Side-chain swaps in a minibinder against a Verrucomicrobiota metallopeptidase domain

The target is a metallopeptidase domain-containing protein from a Verrucomicrobiota bacterium.

Target sequence: MKKSNLIALARTMMATSFPELRGMTLKLKVIDTEDYVMATWLEGKEIHLDLSREDAARMGRSVIIGVLAHELCHAEEDRRHGPFLEALFSWLYERFPSLETRMERRIDFAVIRKGYGNELLAFQRYHDLHYEPYDQTDGLTAKEIEEALRHSHSPGRAPLQDVSRARASRWRGPR

Starting binder sequence: SANYTPEESAARSIEAAKEILAKSDEGSAHEGIDPEAGMKLFEHMKALANGNVEPTMQKVVDLVKEYLDQ

Predicted starting complex, target first:
């Protein structure tokens, strides 16, 4: 998928499904990395998305939407919390990794509530096929996402043209 | 005025965490929480961890777990 299509897709998703990110500027890069699928962080009014070139080439459209929805939910939480509370959470996650697992699960439930549950499932299956699970920092399992979808009658999502993923501090490599 | 017992320091940290987390759920996307309140909570949490007050720290961790499970 071309970078311009990824940018257009992310902007469309932000405008339709992520109201707490209104007024922010998207900075998307496709980079060579083996450490994550996508990395996301906020700087002032900028949202930064670094997407692995290798994963971008392998991921289908639904998979890219899934990881992008996951990262945009993180960005909404980060903006809501602000830099000081996020620093506290980062410090706590280093000492209590189970808290980071709870945050990842909270984010995945938010992704489902926004109507991206099928795409989140597609991304989780992609991740399971290509990468080893990390210890306690994983979000919902594919089975848990399937169960949540059976109890949800999510409305349709905005039509999407393009897609992507992952915040580095949230999708750290092996610890 | 800064000579609180460990129990008093823990209670203050728990109340600060509750207040900040409640405001975080209600805050605007670009404002976040009050920076002064966030900085006070962060310094309280650091002091507790550095003081090896594990039962008190566990109570703060449990509060954060409750928030994250919402």
């Amino acid at each position: 998928m071309k970078k311009s299509n990824l940018i257009a897709l992310a902007r469309t998703m932000m405008a339709t499904s992520f109201p707490e990110l209104r007024g922010m500027t998207l900075k998307l890069k496709v980079i060579d990395t083996e450490d994550y699928v996508m990395a996301t962080w906020l700087e002032g009014k900028e949202i930064h998305l670094d997407l692995s070139r290798e994963d971008a080439a392998r991921m289908g459209r639904s998979v890219i939407i899934g990881v992008l929805a996951h990262e945009l939910c993180h960005a909404e939480e980060d903006r809501r919390h602000g830099p000081f509370l996020e620093a506290l959470f980062s410090w706590l996650y280093e000492r209590f990794p189970s808290l980071e697992t709870r945050m990842e699960r909270r984010i995945d439930f938010a992704v489902i509530r926004k109507g991206y549950g099928n795409e989140l499932l597609a991304f989780q299956r992609y991740h399971d096929l290509h990468y080893e699970p990390y210890d306690q920092t994983d979000g919902l399992t594919a089975k848990e996402i399937e169960e949540a979808l059976r109890h949800s009658h999510s409305p349709g999502r905005a039509p999407l043209q393009d897609v992507s993923r992952a915040r580095a501090s949230r999708w750290r490599g092996p610890r | 005025s800064a000579n609180y017992t460990p129990e008093e320091s823990a209670a203050r940290s728990i109340e600060a965490a509750k207040e900040i987390l409640a405001k975080s759920d209600e805050g605007s996307a670009h404002e976040g929480i009050d920076p002064e309140a966030g900085m006070k909570l962060f310094e309280h949490m650091k002091a507790l961890a550095n003081g090896n007050v594990e039962p008190t720290m566990q109570k703060v961790v449990d509060l954060v777990k409750e928030y994250l499970d919402q």

Every structure and outcome described here is computed, and none has been measured.

Variant 1. P55E replaces a proline in the binder's third helix with an acidic residue. The starting design has no reliably modelled position on the target, so P55 has no known partner. The variant ranks worse than the start. Its placement is also uncertain, leaving no contacts to explain the result, and the start remains the working design.

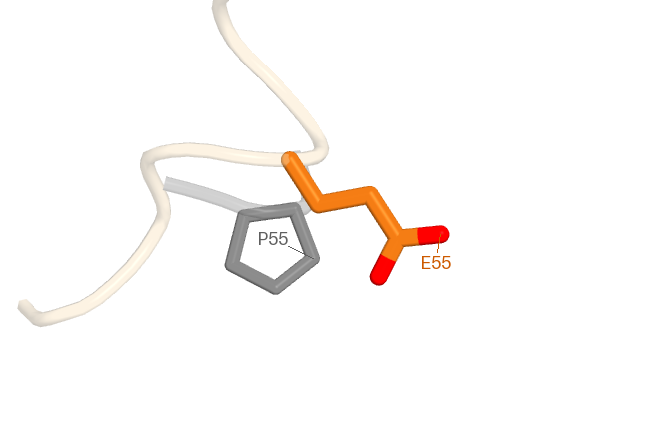
P55E has no target residue near enough to draw; in the close-ups, the old side chain is gray, the new one orange and target residues blue. The close-ups each come from a single predicted structure, whose polar contacts are dashed; the text follows the consensus of the predictions, so the two can differ.

Variant 2. H30F puts a nonpolar ring in the loop after the binder's first helix, where the histidine likewise has no assignable contacts. This variant comes out behind in the prediction. The binder still finds no definite position, so the cause is unclear, and the swap is dropped.

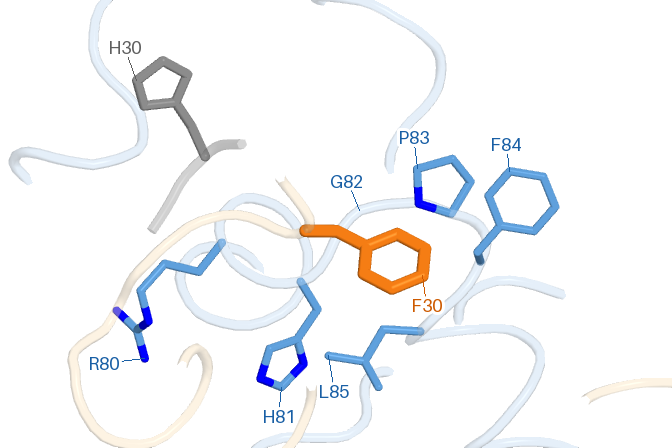
H30F is shown with target residues R80, H81, G82, P83, F84 and L85.

Variant 3. E15A+S28R removes an acid from the binder's first helix and adds a long basic side chain to the following loop. Neither old residue has a known partner. The pair is computed to be highly favorable, and the binder now takes a well-defined position on the target. A15 makes no lasting contact and R28 only grazes target P83, so direct contacts hardly explain the gain. Both swaps make the binder less negative, which may matter, but neither can be credited alone. This variant becomes the working design.

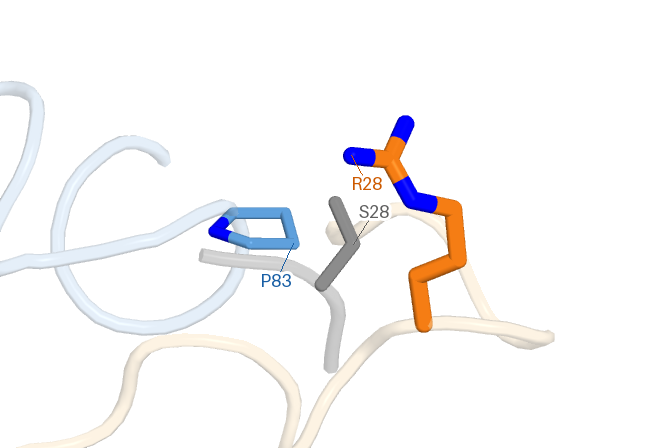
S28R is shown with target P83.

Variant 4. I33L+L68M alters two hydrophobic binder residues. I33, in the loop, rests against target F84, while L68, in the third helix, lies against target R102 and M103. The variant ranks far worse, and the binder can no longer be placed reliably. Both swaps preserve nonpolar character, so side-chain shape may matter at one or both sites: leucine branches differently from isoleucine, and methionine is more flexible than leucine. Neither swap is kept.

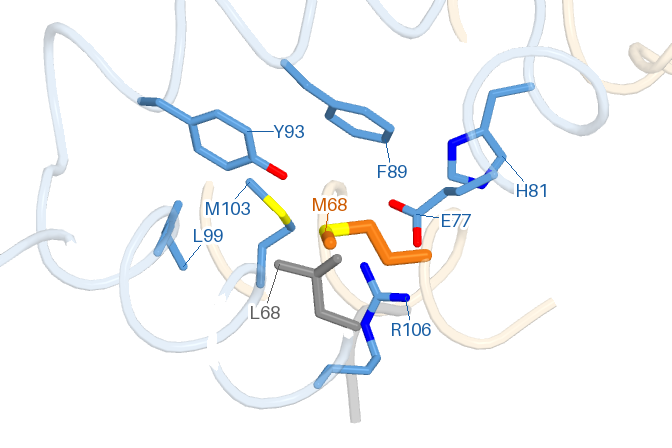
L68M is shown with target E77, H81, F89, Y93, L99, M103 and R106.

Variant 5. K23G removes the side chain near the end of the binder's first helix, where the lysine brushes target A87. The swap is predicted to weaken binding greatly, and the binding arrangement becomes uncertain. So light a contact is unlikely to account for this. Glycine favors helices much less than lysine does and may loosen the turn leading into the loop. K23 stays.

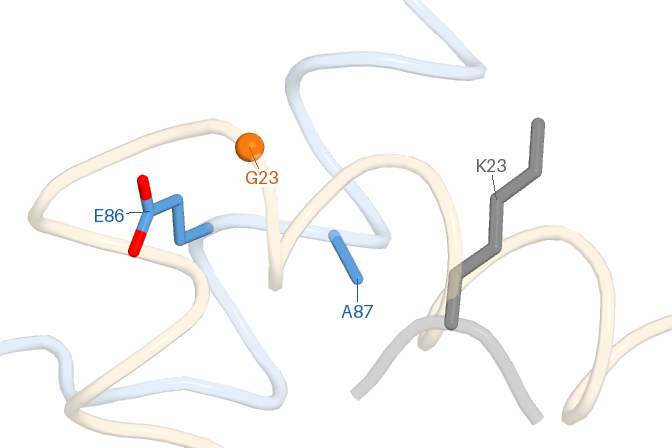
K23G is shown with target E86 and A87.

Variant 6. L21Q+V64N puts polar amides in the binder's first and third helices. L21 touches target F84, and V64 sits against target F89, L92 and L99. The variant comes out far behind in the prediction, with no dependable placement. An amide is costly to bury without hydrogen-bond partners, which these nonpolar side chains cannot supply. That reasoning could apply at either site, and this variant does not separate them. Both swaps are discarded.

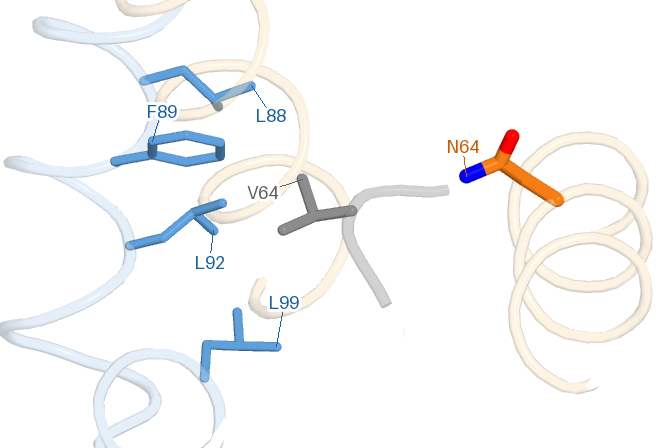
V64N is shown with target L88, F89, L92 and L99.

Variant 7. Q58E turns an amide into an acid of nearly the same shape in the binder's third helix. Q58 has no persistent contact with the target. The change is computed to be strongly unfavorable, and the binder loses its defined position. Contacts offer no explanation, although added negative charge is a possible cause. The working design keeps Q58.

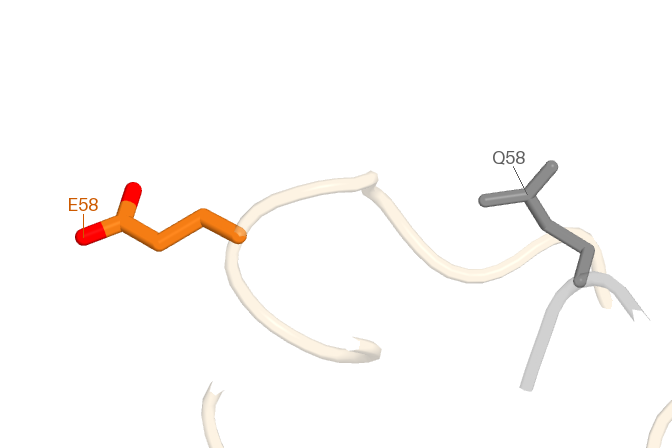
Q58E is shown with no target residue close enough to draw.

Variant 8. L21Q alone replaces the binder leucine beside target F84 with glutamine. It ranks far worse than the working design and again leaves the placement unresolved. This swap is therefore enough to produce a loss like that of variant 6, and the separate effect of V64N remains unknown. Position 21 probably needs a nonpolar side chain, either for the target's ring or for the binder's own packing. The swap is not adopted.

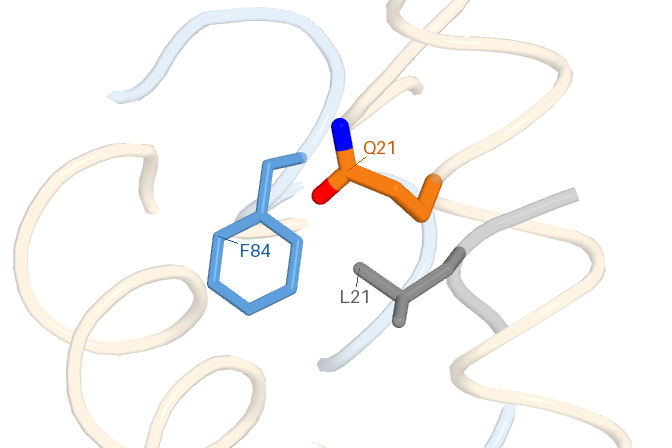
L21Q is shown with target F84.

Variant 9. E31R+L41M reverses a charge in the binder's loop and changes a hydrophobic residue in its second helix. E31 lightly touches target G82 and P83, and L41 nestles against target F84 and L88. Together the swaps are predicted to weaken binding sharply, and no clear binding arrangement survives. Methionine may fit the nonpolar patch less well, or arginine may disturb the loop. Whichever is responsible, making the binder more positive does not guarantee a gain. Both swaps are set aside.

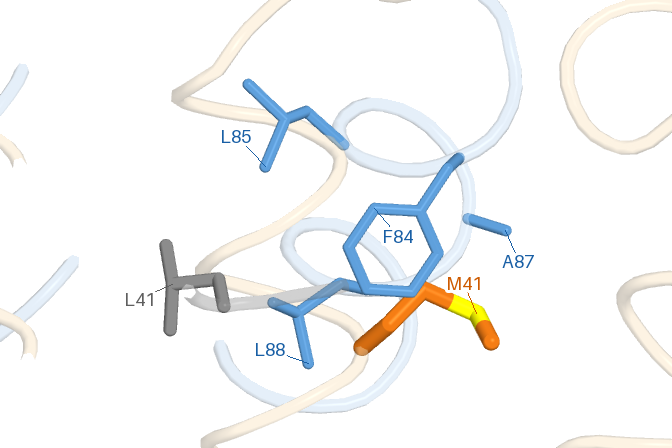
L41M is shown with target F84, L85, A87 and L88.

Variant 10. L21K places a positive charge at the binder position where leucine meets target F84. The variant falls far behind in the prediction and cannot be positioned with confidence. Lysine has a long hydrocarbon stem, but its charged tip needs water or a polar partner. As with glutamine, the likely problem is polarity at a site suited to a hydrophobic residue. The swap is dropped.

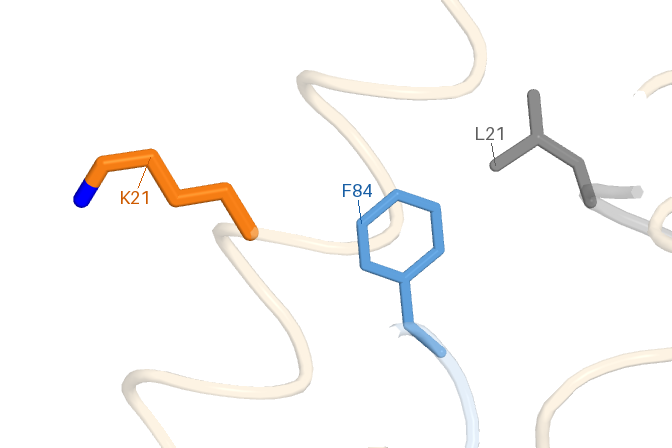
L21K is shown with target F84.

Variant 11. M39K exchanges methionine for lysine in the binder's second helix, at a position with no regular target contact. The variant ranks better. K39 also stays clear of the target, but binder S24 gains a hydrogen bond to the backbone of target F84, and binder H30 now touches target L42 and G44. The benefit appears indirect, perhaps because lysine suits a solvent-facing site or shifts the overall charge. M39K joins E15A+S28R in the working design.

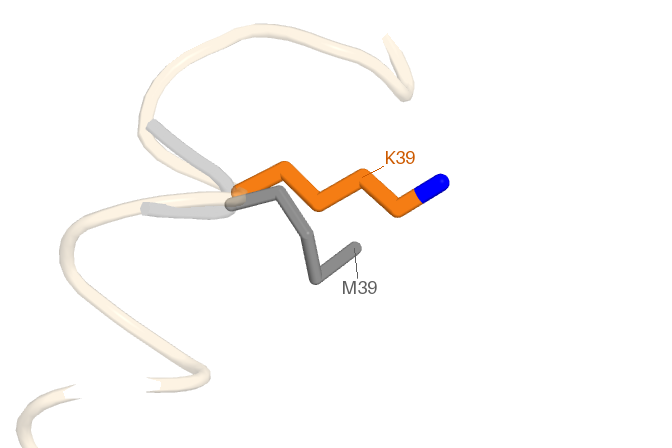
M39K is shown with no target residue within drawing range.

Variant 12. A16Y puts a large aromatic side chain in the binder's first helix, where alanine lies against target W91. The swap is computed to be very unfavorable. Y16 still touches W91, while binder V61 gains contact with target L99 and binder H30 loses target G44. These changes do not clearly explain so large a loss. Alanine may allow a close approach to the tryptophan that a bulky ring disturbs. A16 is retained.

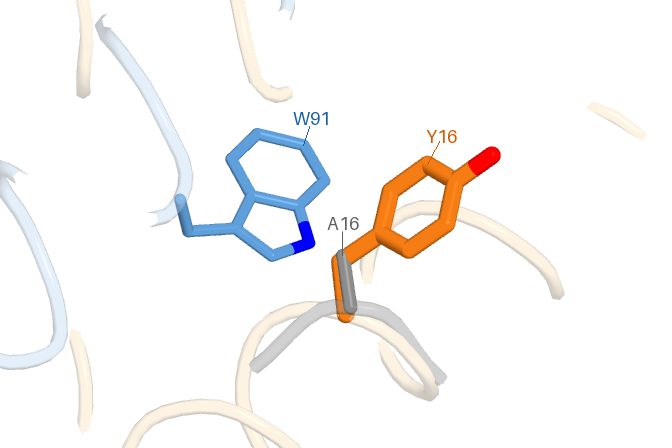
A16Y is shown with target W91.

Variant 13. S24F replaces the binder loop serine that touches target F84 and hydrogen-bonds to its backbone. The variant ranks far worse. F24 reaches target P83, F84 and A87, and binder M45 and V61 gain contacts with target L88 and L99, respectively. However, the serine's hydrogen bond is gone, and binder H30 loses both its contacts with target L42 and G44 and a hydrogen bond to the backbone of target D78. The ring probably displaces the loop, at a cost that the added nonpolar contact does not repay. S24 stays.

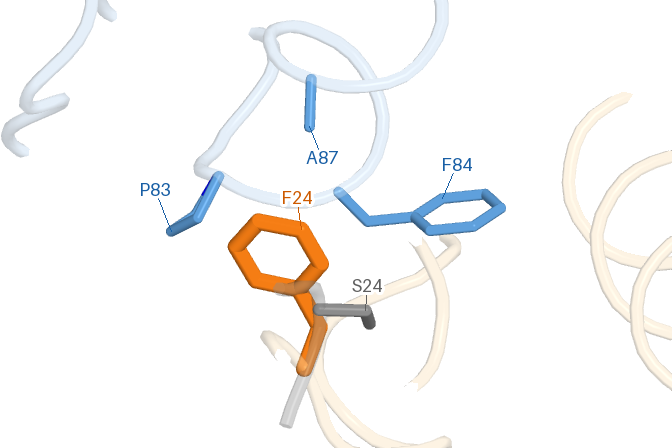
S24F is shown with target P83, F84 and A87.

Variant 14. L48I+Y67H changes the binder's second and third helices. L48 has no consistent target partner. Y67 lies against target H81 and F89, hydrogen-bonds to H81 and uses its backbone to bond to target R106. The pair is predicted to weaken binding greatly, and the binder's position becomes uncertain. Histidine is shorter and lacks the hydroxyl, so it may fail to reproduce tyrosine's contacts. Isoleucine could also upset the second helix, and the two effects cannot be separated. Neither swap is carried forward.

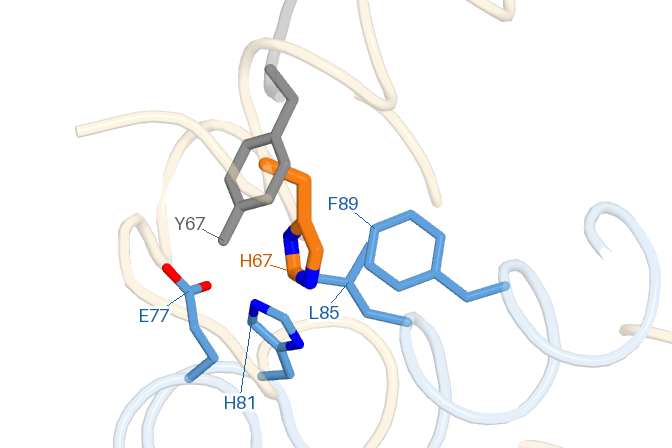
Y67H is shown with target E77, H81, L85 and F89.

Variant 15. A29S adds a hydroxyl in the binder's loop, where the backbone of A29 hydrogen-bonds to that of target G44. The variant ranks about level with the working design. S29 holds no stable target contact, and binder H30 loses its interactions with target L42, G44 and D78. These loop contacts thus seem dispensable, and their loss is probably not the main problem in variants 12 and 13. The working design is unchanged.

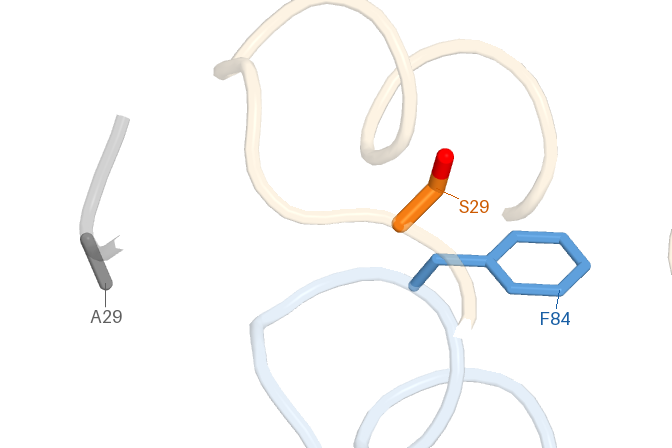
A29S is shown with target F84.

Variant 16. L21I moves the side-chain branch closer to the backbone at the binder position that touches target F84. The variant comes out ahead in the prediction. The binder shifts, and I21 itself has no sustained target contact. Binder A29 now meets target F84, binder E31 meets target G82, and binder I33 meets target L85. Lost are the contact of binder I20 with target L88, that of binder H30 with target L42, and the hydrogen bond from binder S24 to target F84, which is evidently not essential. Given the results for glutamine and lysine, position 21 may serve mainly as hydrophobic support within the binder, with its shape influencing how the loop sits. The swap is kept.

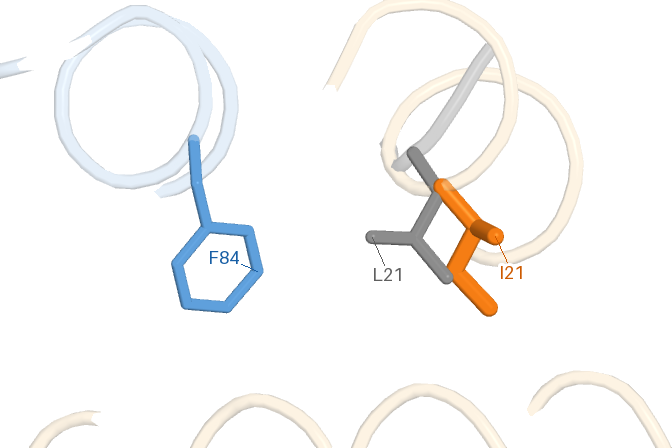
L21I is shown with target F84.

The best design overall is variant 16, which carries E15A+L21I+S28R+M39K. It ranks far better than the start and has a confidently predicted interface.

Final binder sequence: SANYTPEESAARSIAAAKEIIAKSDEGRAHEGIDPEAGKKLFEHMKALANGNVEPTMQKVVDLVKEYLDQ

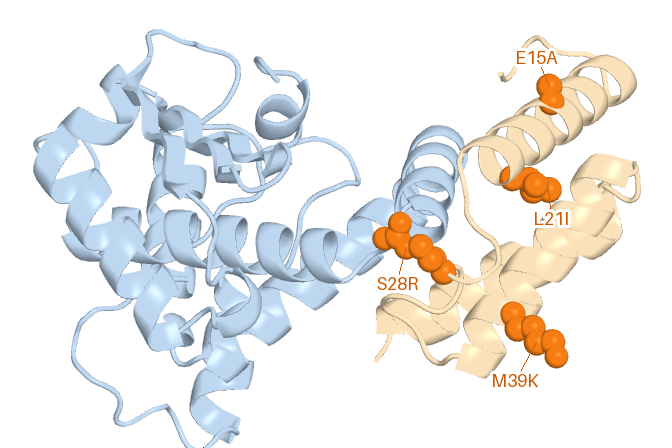
The final complex is shown with the target in pale blue, the binder in pale orange and the side chains that differ from the start as orange spheres.

Against this target, the predictions favor a largely nonpolar face covering the helical stretch from P83 to M103. Binder I20, L41, F42 and M45 gather around target F84, with L41 and M45 also reaching L88, and I20 and M45 reaching W91. In the binder's third helix, M57, V60, V61, V64 and L68 together cover target F89, W91, L92, F96, L99 and M103. Polar contacts border this patch. Binder Y67 hydrogen-bonds to target E77, H81 and R106, binder S13 hydrogen-bonds to target R95, and binder D69 forms a salt bridge with target R102, although binder K65 brings a like charge close to that arginine. Most of these roles are inferred from the modelled complex and were not tested by single swaps.

The predictions also favor small side chains at binder positions 16 and 24, a hydrophobic one at 21 (isoleucine ranks best of those tried), lysine over methionine at 39, and A15 together with R28. They disfavor bulky rings at 16 and 24, polar or charged residues at 21, glycine at 23 and an acid at 58. Even conservative swaps at I33, L41, Y67 and L68 call for caution, though each was tried only as part of a pair.